# A nanobody against a Snodgrassella alvi peptidase-domain protein

The target was the peptidase S24/S26A/S26B/S26C domain-containing protein of Snodgrassella alvi.

Target sequence: MVEVSEKWARNNIGNNLKSISIITASGDSMHPTFHNGDWLFVDQTINFYEGDGIYVFASAIGLKVKRLQRALNGDLWVVSDNKAYTIDVIPKSELDTIKICGKVVATLRLERI

Starting nanobody, numbered sequentially: QVQLVESGGGLVQAGASLRLSCAASGSIDSSRILVMGWYRQAPGKQRELVAAIITQNGETNYADSVKGRFTISRDRAKNMVYLQMNSLKPEDTAVYYCNFIIFEGGEITQSWGQGTQVTVSS

Modelled complex:
């Protein structure tokens, strides 16, 4: 699971100015795409779904970093790249229960031996 | 686009100190530099991270092999990064490279310096 602080979210949600924020990945749900401890570079100006990609988004249970994919029927698939995890589906009628905060545009692996 | 120039390398005895400096040449908006870092490569080995610093908040990360001996710092106004290397060991012998991670024009790019040799004799 990747953790994102509430302070980061509060300071960055709704910012329409072009900016990059750096957050630290936690957990293994996005392995092998990125790993625990990696720095994730998040473009906060992309606060909407613009196609398949890895997003930071707010949900009822907190901030998450996952791959988002829109199905043909309009549902939103929340995908962990680690195949040990199941895909969550958000019905199109419930898309307002999440808020996209930014898109991960790069990762940097910080030192894992 | 951005050119990086390292300085401060040399030949020293084990236990000595060196301070590496890296400057960006040219005009660059400091707010676009996201991470400054130092990497090293010994002969026959892969280039490895030594230390990195997030320019916005000063958060640092160090390789385990240098933790407690090396200190990274930056001067944001001058777009400079430094590596203070204390208690040097022969195992620290390598070419040291400066690296900036830059966000510009919607893209994350990296700039690398040419490298500076550090040799630690026993």
């Amino acid at each position: 699971m990747v953790e994102v602080s509430e302070k980061w979210a509060r300071n960055n949600i709704g910012n329409n100015l072009k900016s990059i924020s750096i957050i630290t990945a936690s957990g293994d749900s996005m392995h092998p795409t990125f790993h625990n401890g990696d720095w994730l570079f998040v473009d906060q100006t992309i606060n909407f779904y613009e196609g398949d990609g890895i997003y930071v988004f707010a949900s009822a249970i907190g901030l998450k970093v996952k791959r988002l994919q829109r199905a043909l029927n309009g549902d939103l698939w929340v995908v962990s790249d680690n195949k040990a995890y199941t895909i969550d589906v958000i019905p199109k009628s419930e898309l307002d229960t999440i808020k996209i905060c930014g898109k991960v545009v790069a990762t940097l692996r910080l030192e894992r031996i | 686009q951005v050119q990086l120039v390292e300085s401060g390398g040399g030949l020293v005895q084990a236990g000595a100190s060196l301070r590496l400096s890296c400057a960006a040449s040219g005009s660059i908006d400091s707010s676009r530099i996201l991470v400054m870092g130092w990497y090293r490569q010994a002969p026959g080995k892969q280039r490895e991270l030594v230390a990195a610093i997030i320019t916005q908040n000063g958060e640092t990360n160090y390789a385990d092999s240098v933790k407690g001996r090396f200190t990274i710092s930056r001067d944001r106004a001058k777009n400079m990064v430094y590596l203070q290397m204390n208690s040097l060991k022969p195992e620290d012998t390598a070419v040291y490279y400066c690296n900036f991670i830059i966000f510009e024009g919607g893209e994350i790019t990296q700039s690398w310096g040419q490298g500076t040799q550090v040799t630690v004799s026993s």

Every structure and outcome below reflects a computed prediction of the interface, not a laboratory measurement.

## The CDR loops around target I20, W39 and F41

Step 1 combined L34E, A52T and F103L in the nanobody. L34 in CDR1 had rested against target I20 and F41, A52 in CDR2 against target W39, and F103 in CDR3 against target I20. Modeling suggested that these mutations loosened binding relative to the starting design, and they were dropped. No reliable pose emerged. Placing a charged glutamate on a hydrophobic patch was one plausible cost.

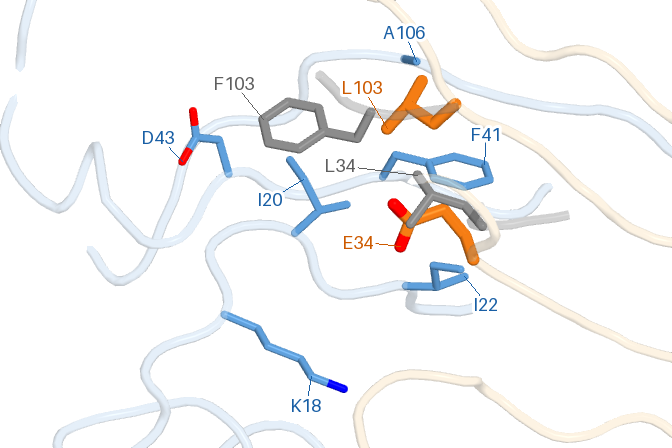
L34E and F103L near target I20 and F41, with old side chains gray, new ones orange and target residues blue. Here and below, any dashes link polar atoms that lie close in one sampled model; only those that persist from model to model count as bonds in the text.

Step 2 paired V35W with G106D. V35 had touched target W39 and F41, while G106 had no steady partner. The predicted consequence was weaker binding, so the starting design stayed. The variant could not be placed with confidence, but tryptophan may have been too bulky for the space beside two aromatic rings.

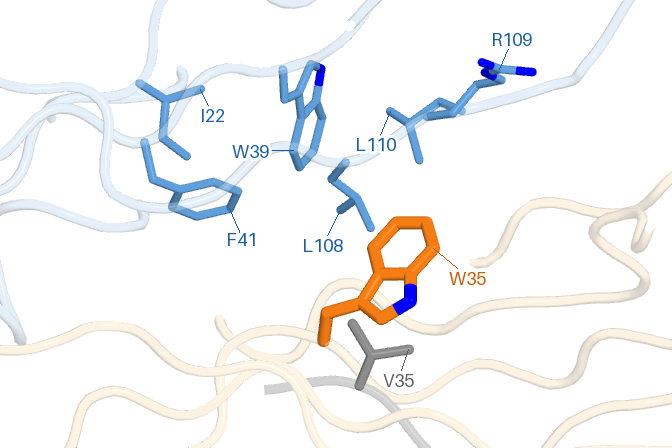
V35W beside target W39 and F41.

Step 3 introduced L34G, A52M and I54V. L34 had contacted target I20 and F41, A52 target W39, and I54 target I22 and W39. Once these mutations were made, the modeled interaction was undermined, and they were discarded. The pose was uncertain. Shortening two hydrophobic side chains probably removed useful surface, and methionine may have crowded target W39.

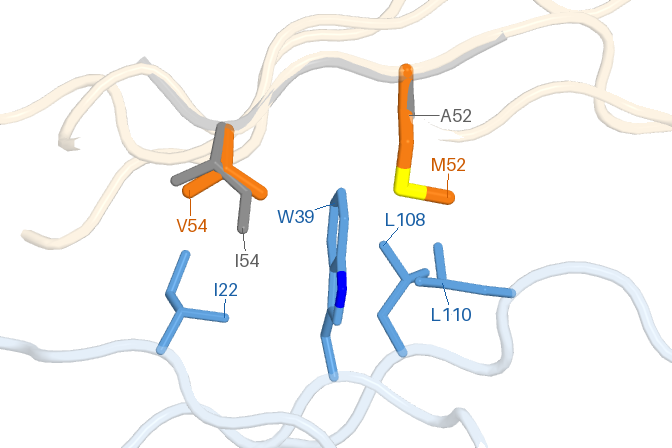
I54V and A52M laid onto the earlier pose, near target I22, W39 and L108.

Step 4 made V35A, Q56E and E59G. V35 had lain against target W39 and F41, and E59 against target W39, while Q56 had no regular contact. For this variant, predicted affinity declined, leaving the starting design in place. No dependable pose was available, although trimming two neighbors of target W39 may have left its ring less well covered.

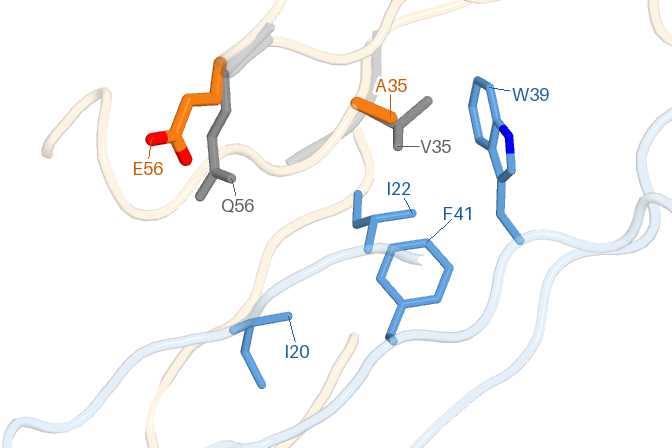
V35A and Q56E laid onto the earlier pose, with target I22, W39 and F41.

Step 5 joined Q56D, at a position without a steady partner, to F103L, where the ring had touched target I20. The modeled complex suggested that the pair tightened binding, and it became the best design so far. D56 formed a salt bridge with target K18, L103 kept the contact with target I20, and nanobody E59 gained a hydrogen bond to target T24. The new polar contacts were a likely source of the gain, though neither mutation was tested alone.

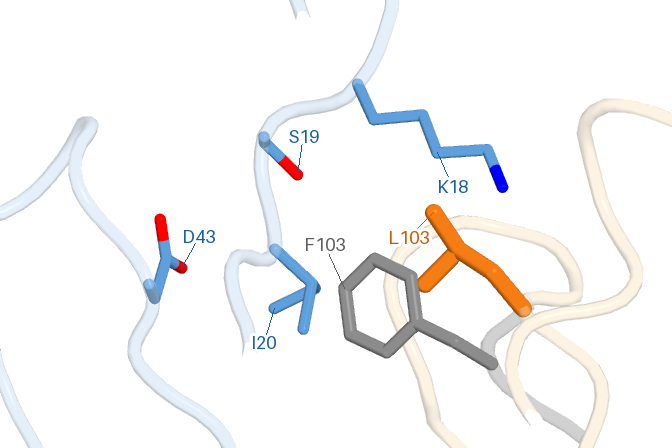
F103L near target K18, S19 and I20.

## The patch at target W39, L108 and L110

Step 6 brought in S30K, A52P and E104S. Of the old residues, only A52 had a steady contact, with target W39. Binding was predicted to improve, and all three mutations were carried forward. In a shifted pose, P52 reached target W39, L108 and L110, while K30 and S104 found no lasting partners. Nanobody R32 gained a hydrogen bond to the backbone of target I20, and nanobody N61 left target W39. Proline's compact ring may have filled a hydrophobic hollow better than alanine, but its share of the gain was not isolated.

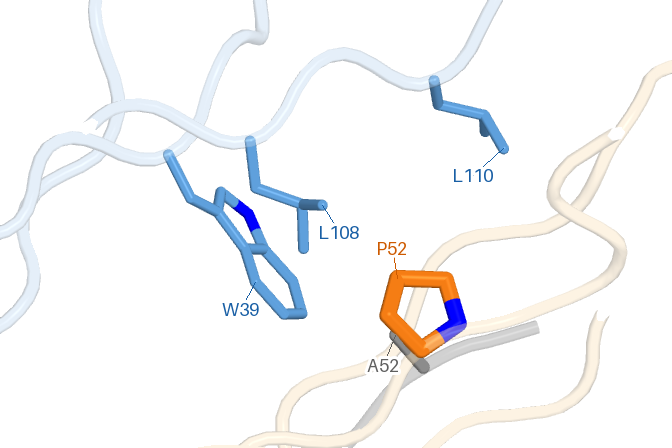
A52P beside target W39, L108 and L110.

Step 7 combined I53Q, N61D and G106V. I53 had grazed target W39, N61 had leaned on target L110, and G106 had brushed target K18. With these mutations made, the predicted interaction was severely undermined, and none was kept. Without a trustworthy pose, the cause remained open. A charge beside target L110 or the loss of a flexible glycine could each have contributed.

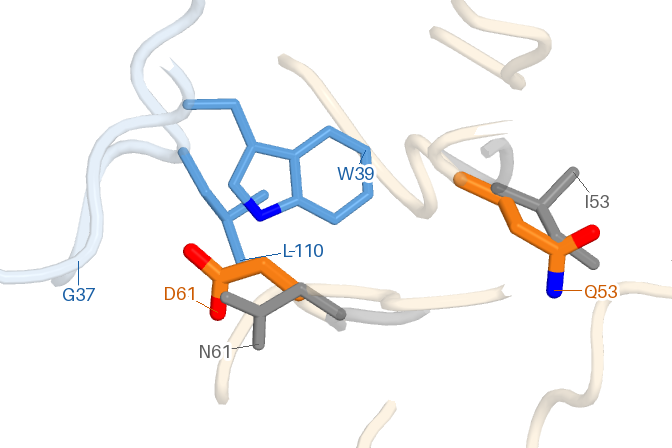
N61D and I53Q laid onto the earlier pose, near target W39 and L110.

Step 8 tested P52I alone, replacing the proline that met target W39, L108 and L110. For this variant, computed affinity declined sharply, so proline stayed. No convincing pose was found. Hydrophobicity alone was evidently insufficient here: isoleucine may have been too large, or the backbone may have needed proline's restraint.

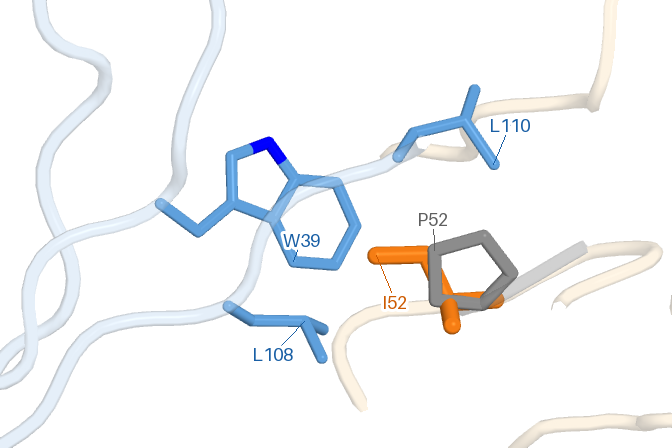
P52I laid onto the earlier pose, among target W39, L108 and L110.

Step 9 made I101L in CDR3, where isoleucine had spanned target F41 and L108. The model suggested that this mutation greatly loosened binding versus the best design so far, and it was rejected. L101 still touched target F41 but no longer reached target L108. Because the two side chains are isomers, the loss probably came from the position of the branch rather than from size.

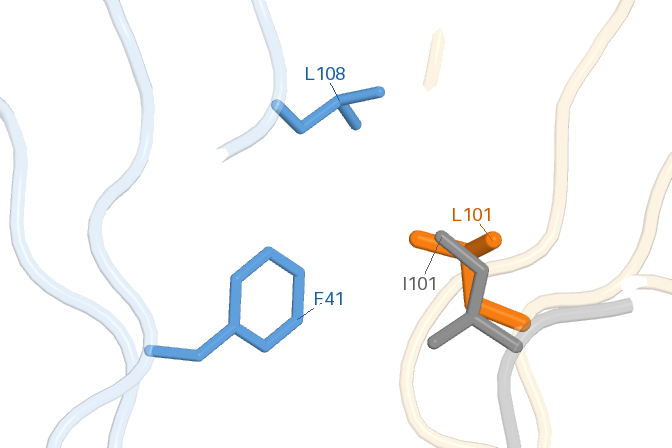
I101L beside target F41 and L108.

## CDR3, its neighboring loops and the target's N-terminal region

Step 10 introduced R32E, P52A and I108T. R32 had hydrogen-bonded to the backbone of target I20, P52 had met target W39, L108 and L110, and I108 had covered target I20 and F41. The predicted result was far worse binding, and the set was dropped. The pose was unresolved, but each change had a plausible cost. Glutamate's side chain could not donate arginine's hydrogen bond, and alanine and threonine offered less hydrophobic surface.

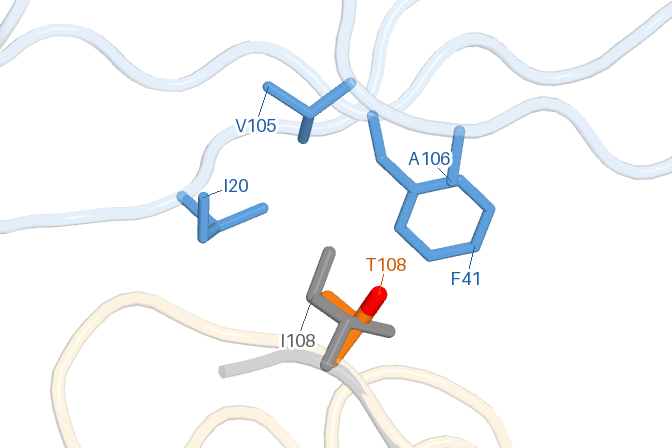
I108T laid onto the earlier pose, near target I20, F41 and A106.

Step 11 made Q110E at a nanobody position with no steady target contact. Once it was made, the modeled interaction was strengthened, giving a new best design so far. E110 also lacked a steady partner, although nanobody I108 gained contact with target A106. A small loop adjustment or longer-range electrostatics may have helped, but the contacts did not settle the reason.

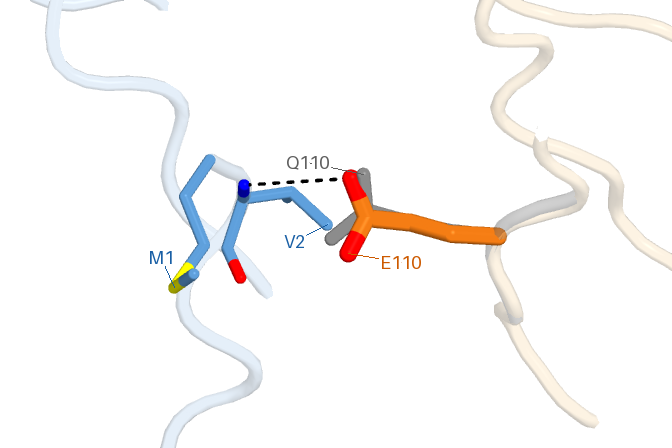
Q110E near target M1 and V2, with the old nanobody laid onto the new pose.

Step 12 made T109S at the adjacent position, which likewise had no regular partner. For this variant, predicted affinity declined, and threonine was retained. S109 made no steady contact either, so the contacts did not explain the loss.

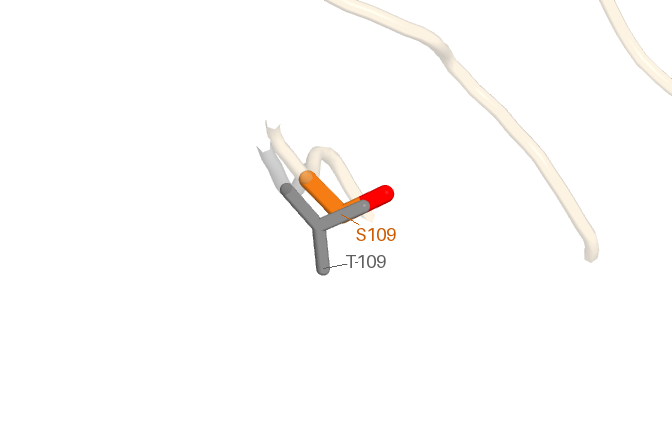
T109S, with no target residue close enough to be drawn.

Step 13 combined D29S, L103F and T109S. L103 had touched target L17 and I20, while the other two had no steady contacts. The modeled complex suggested tighter binding, and all three were carried forward. F103 reached target W8 as well as L17 and I20, while S29 and S109 remained unengaged. Nanobody I108 traded target A106 for V4, nanobody E110 and W112 met target M1, and nanobody P52 lost target L110. The larger aromatic ring was a plausible contributor, though D29S could not be excluded. T109S, unfavorable alone, may simply have been carried along.

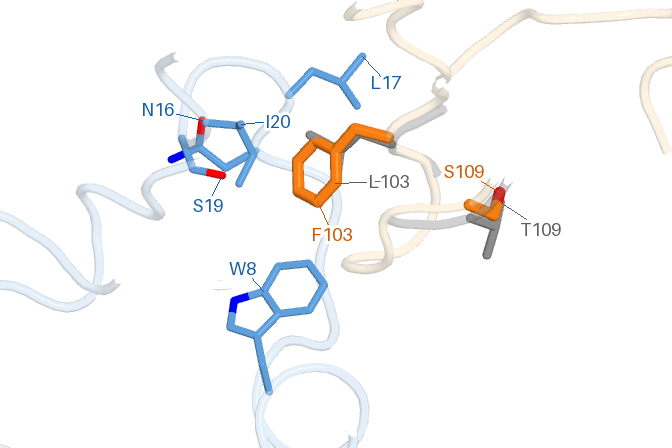
L103F and T109S, with target W8, L17 and I20.

## CDR1, CDR2 and the rim of the interface

Step 14 tested R32N. By then, R32 lay against target L17 and hydrogen-bonded to the backbone of target L17 and I20. Binding was predicted to worsen greatly, so arginine stayed. N32 made no steady contact, and the pose shifted. Nanobody F103 lost target W8 and L17, and nanobody Y39 lost a hydrogen bond to the backbone of target M1. Nanobody D56 regained its salt bridge to target K18 and nanobody I108 met target V105 and A106, without making up the loss. Asparagine was probably too short to anchor this edge.

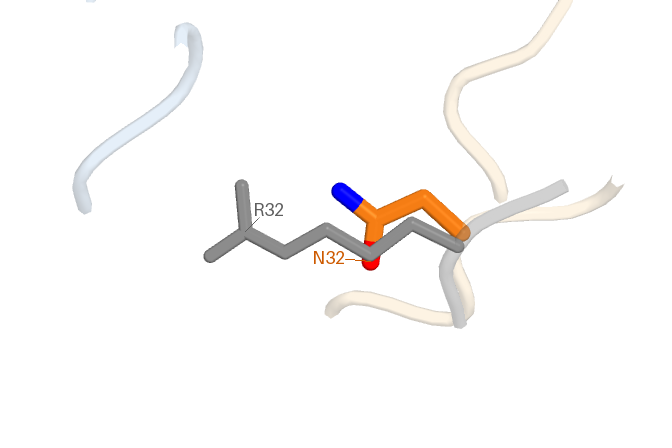
R32N, with the old nanobody laid onto the new pose and no target residue near enough to be drawn.

Step 15 paired K30Y with I54L. K30 had only skimmed target L17, while I54 had pressed against target I22 and W39. Once both were made, the computed interaction was badly undermined, and they were discarded. The new residues kept the same partners, but nanobody E110 and W112 lost target M1. The local contacts did not explain so large an effect, although an altered fit may have spread across the interface.

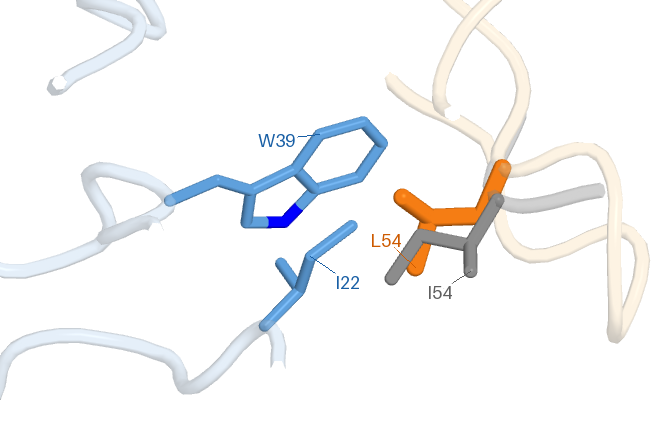
I54L beside target I22 and W39.

Step 16 made P52A, G105R and E110R. P52 had contacted target W39 and L108, G105 had lightly touched target N12 and G14, and E110 had rested on target M1 and V2. For this variant, predicted affinity declined steeply, and it was set aside. A52 kept only target W39, R105 had no steady partner, and R110 merely grazed target L108. Nanobody Y39, F103 and I108 lost target M1, W8 and V4, respectively, while nanobody N61 regained target W39. A looser hold on the target's N-terminal region was a likely cause, though no single mutation could be blamed.

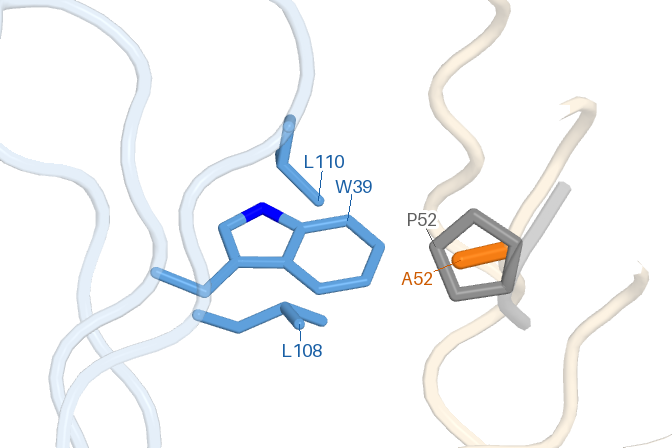
P52A near target W39, L108 and L110.

## The interface as a whole

The best design overall came from step 13 and was predicted to bind far better than the start. It carried D29S, S30K, A52P, Q56D, E104S, T109S and Q110E, with position 103 restored to phenylalanine.

Final sequence: QVQLVESGGGLVQAGASLRLSCAASGSISKSRILVMGWYRQAPGKQRELVAPIITDNGETNYADSVKGRFTISRDRAKNMVYLQMNSLKPEDTAVYYCNFIIFSGGEISESWGQGTQVTVSS

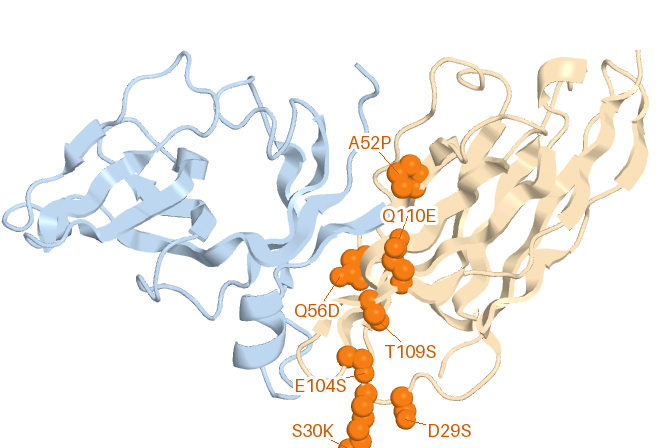
The final complex, with the target pale blue, the nanobody pale orange and side chains that differ from the start as orange spheres.

The predictions favored a closely fitted hydrophobic surface over target I20, I22, W39, F41 and L108, supplied by nanobody L34, V35, P52, I54, I101 and I108. Shape appeared critical: single mutations strongly favored proline over isoleucine at position 52, and isoleucine over leucine at 101.

At the rim, they favored a long hydrogen-bond donor, nanobody R32, reaching the backbone of target L17 and I20. They also preferred glutamate to glutamine at nanobody position 110, which ultimately joined framework Y39 and W112 around target M1. An aromatic nanobody F103 suited target W8, L17 and I20, although that evidence came only from combined mutations.

Variants that put charged or polar groups on the hydrophobic patch, resized its side chains or reversed the charge at nanobody position 32 or 110 were disfavored, mostly in combinations that left individual blame uncertain. Even conservative substitutions were not reliably safe in these predictions.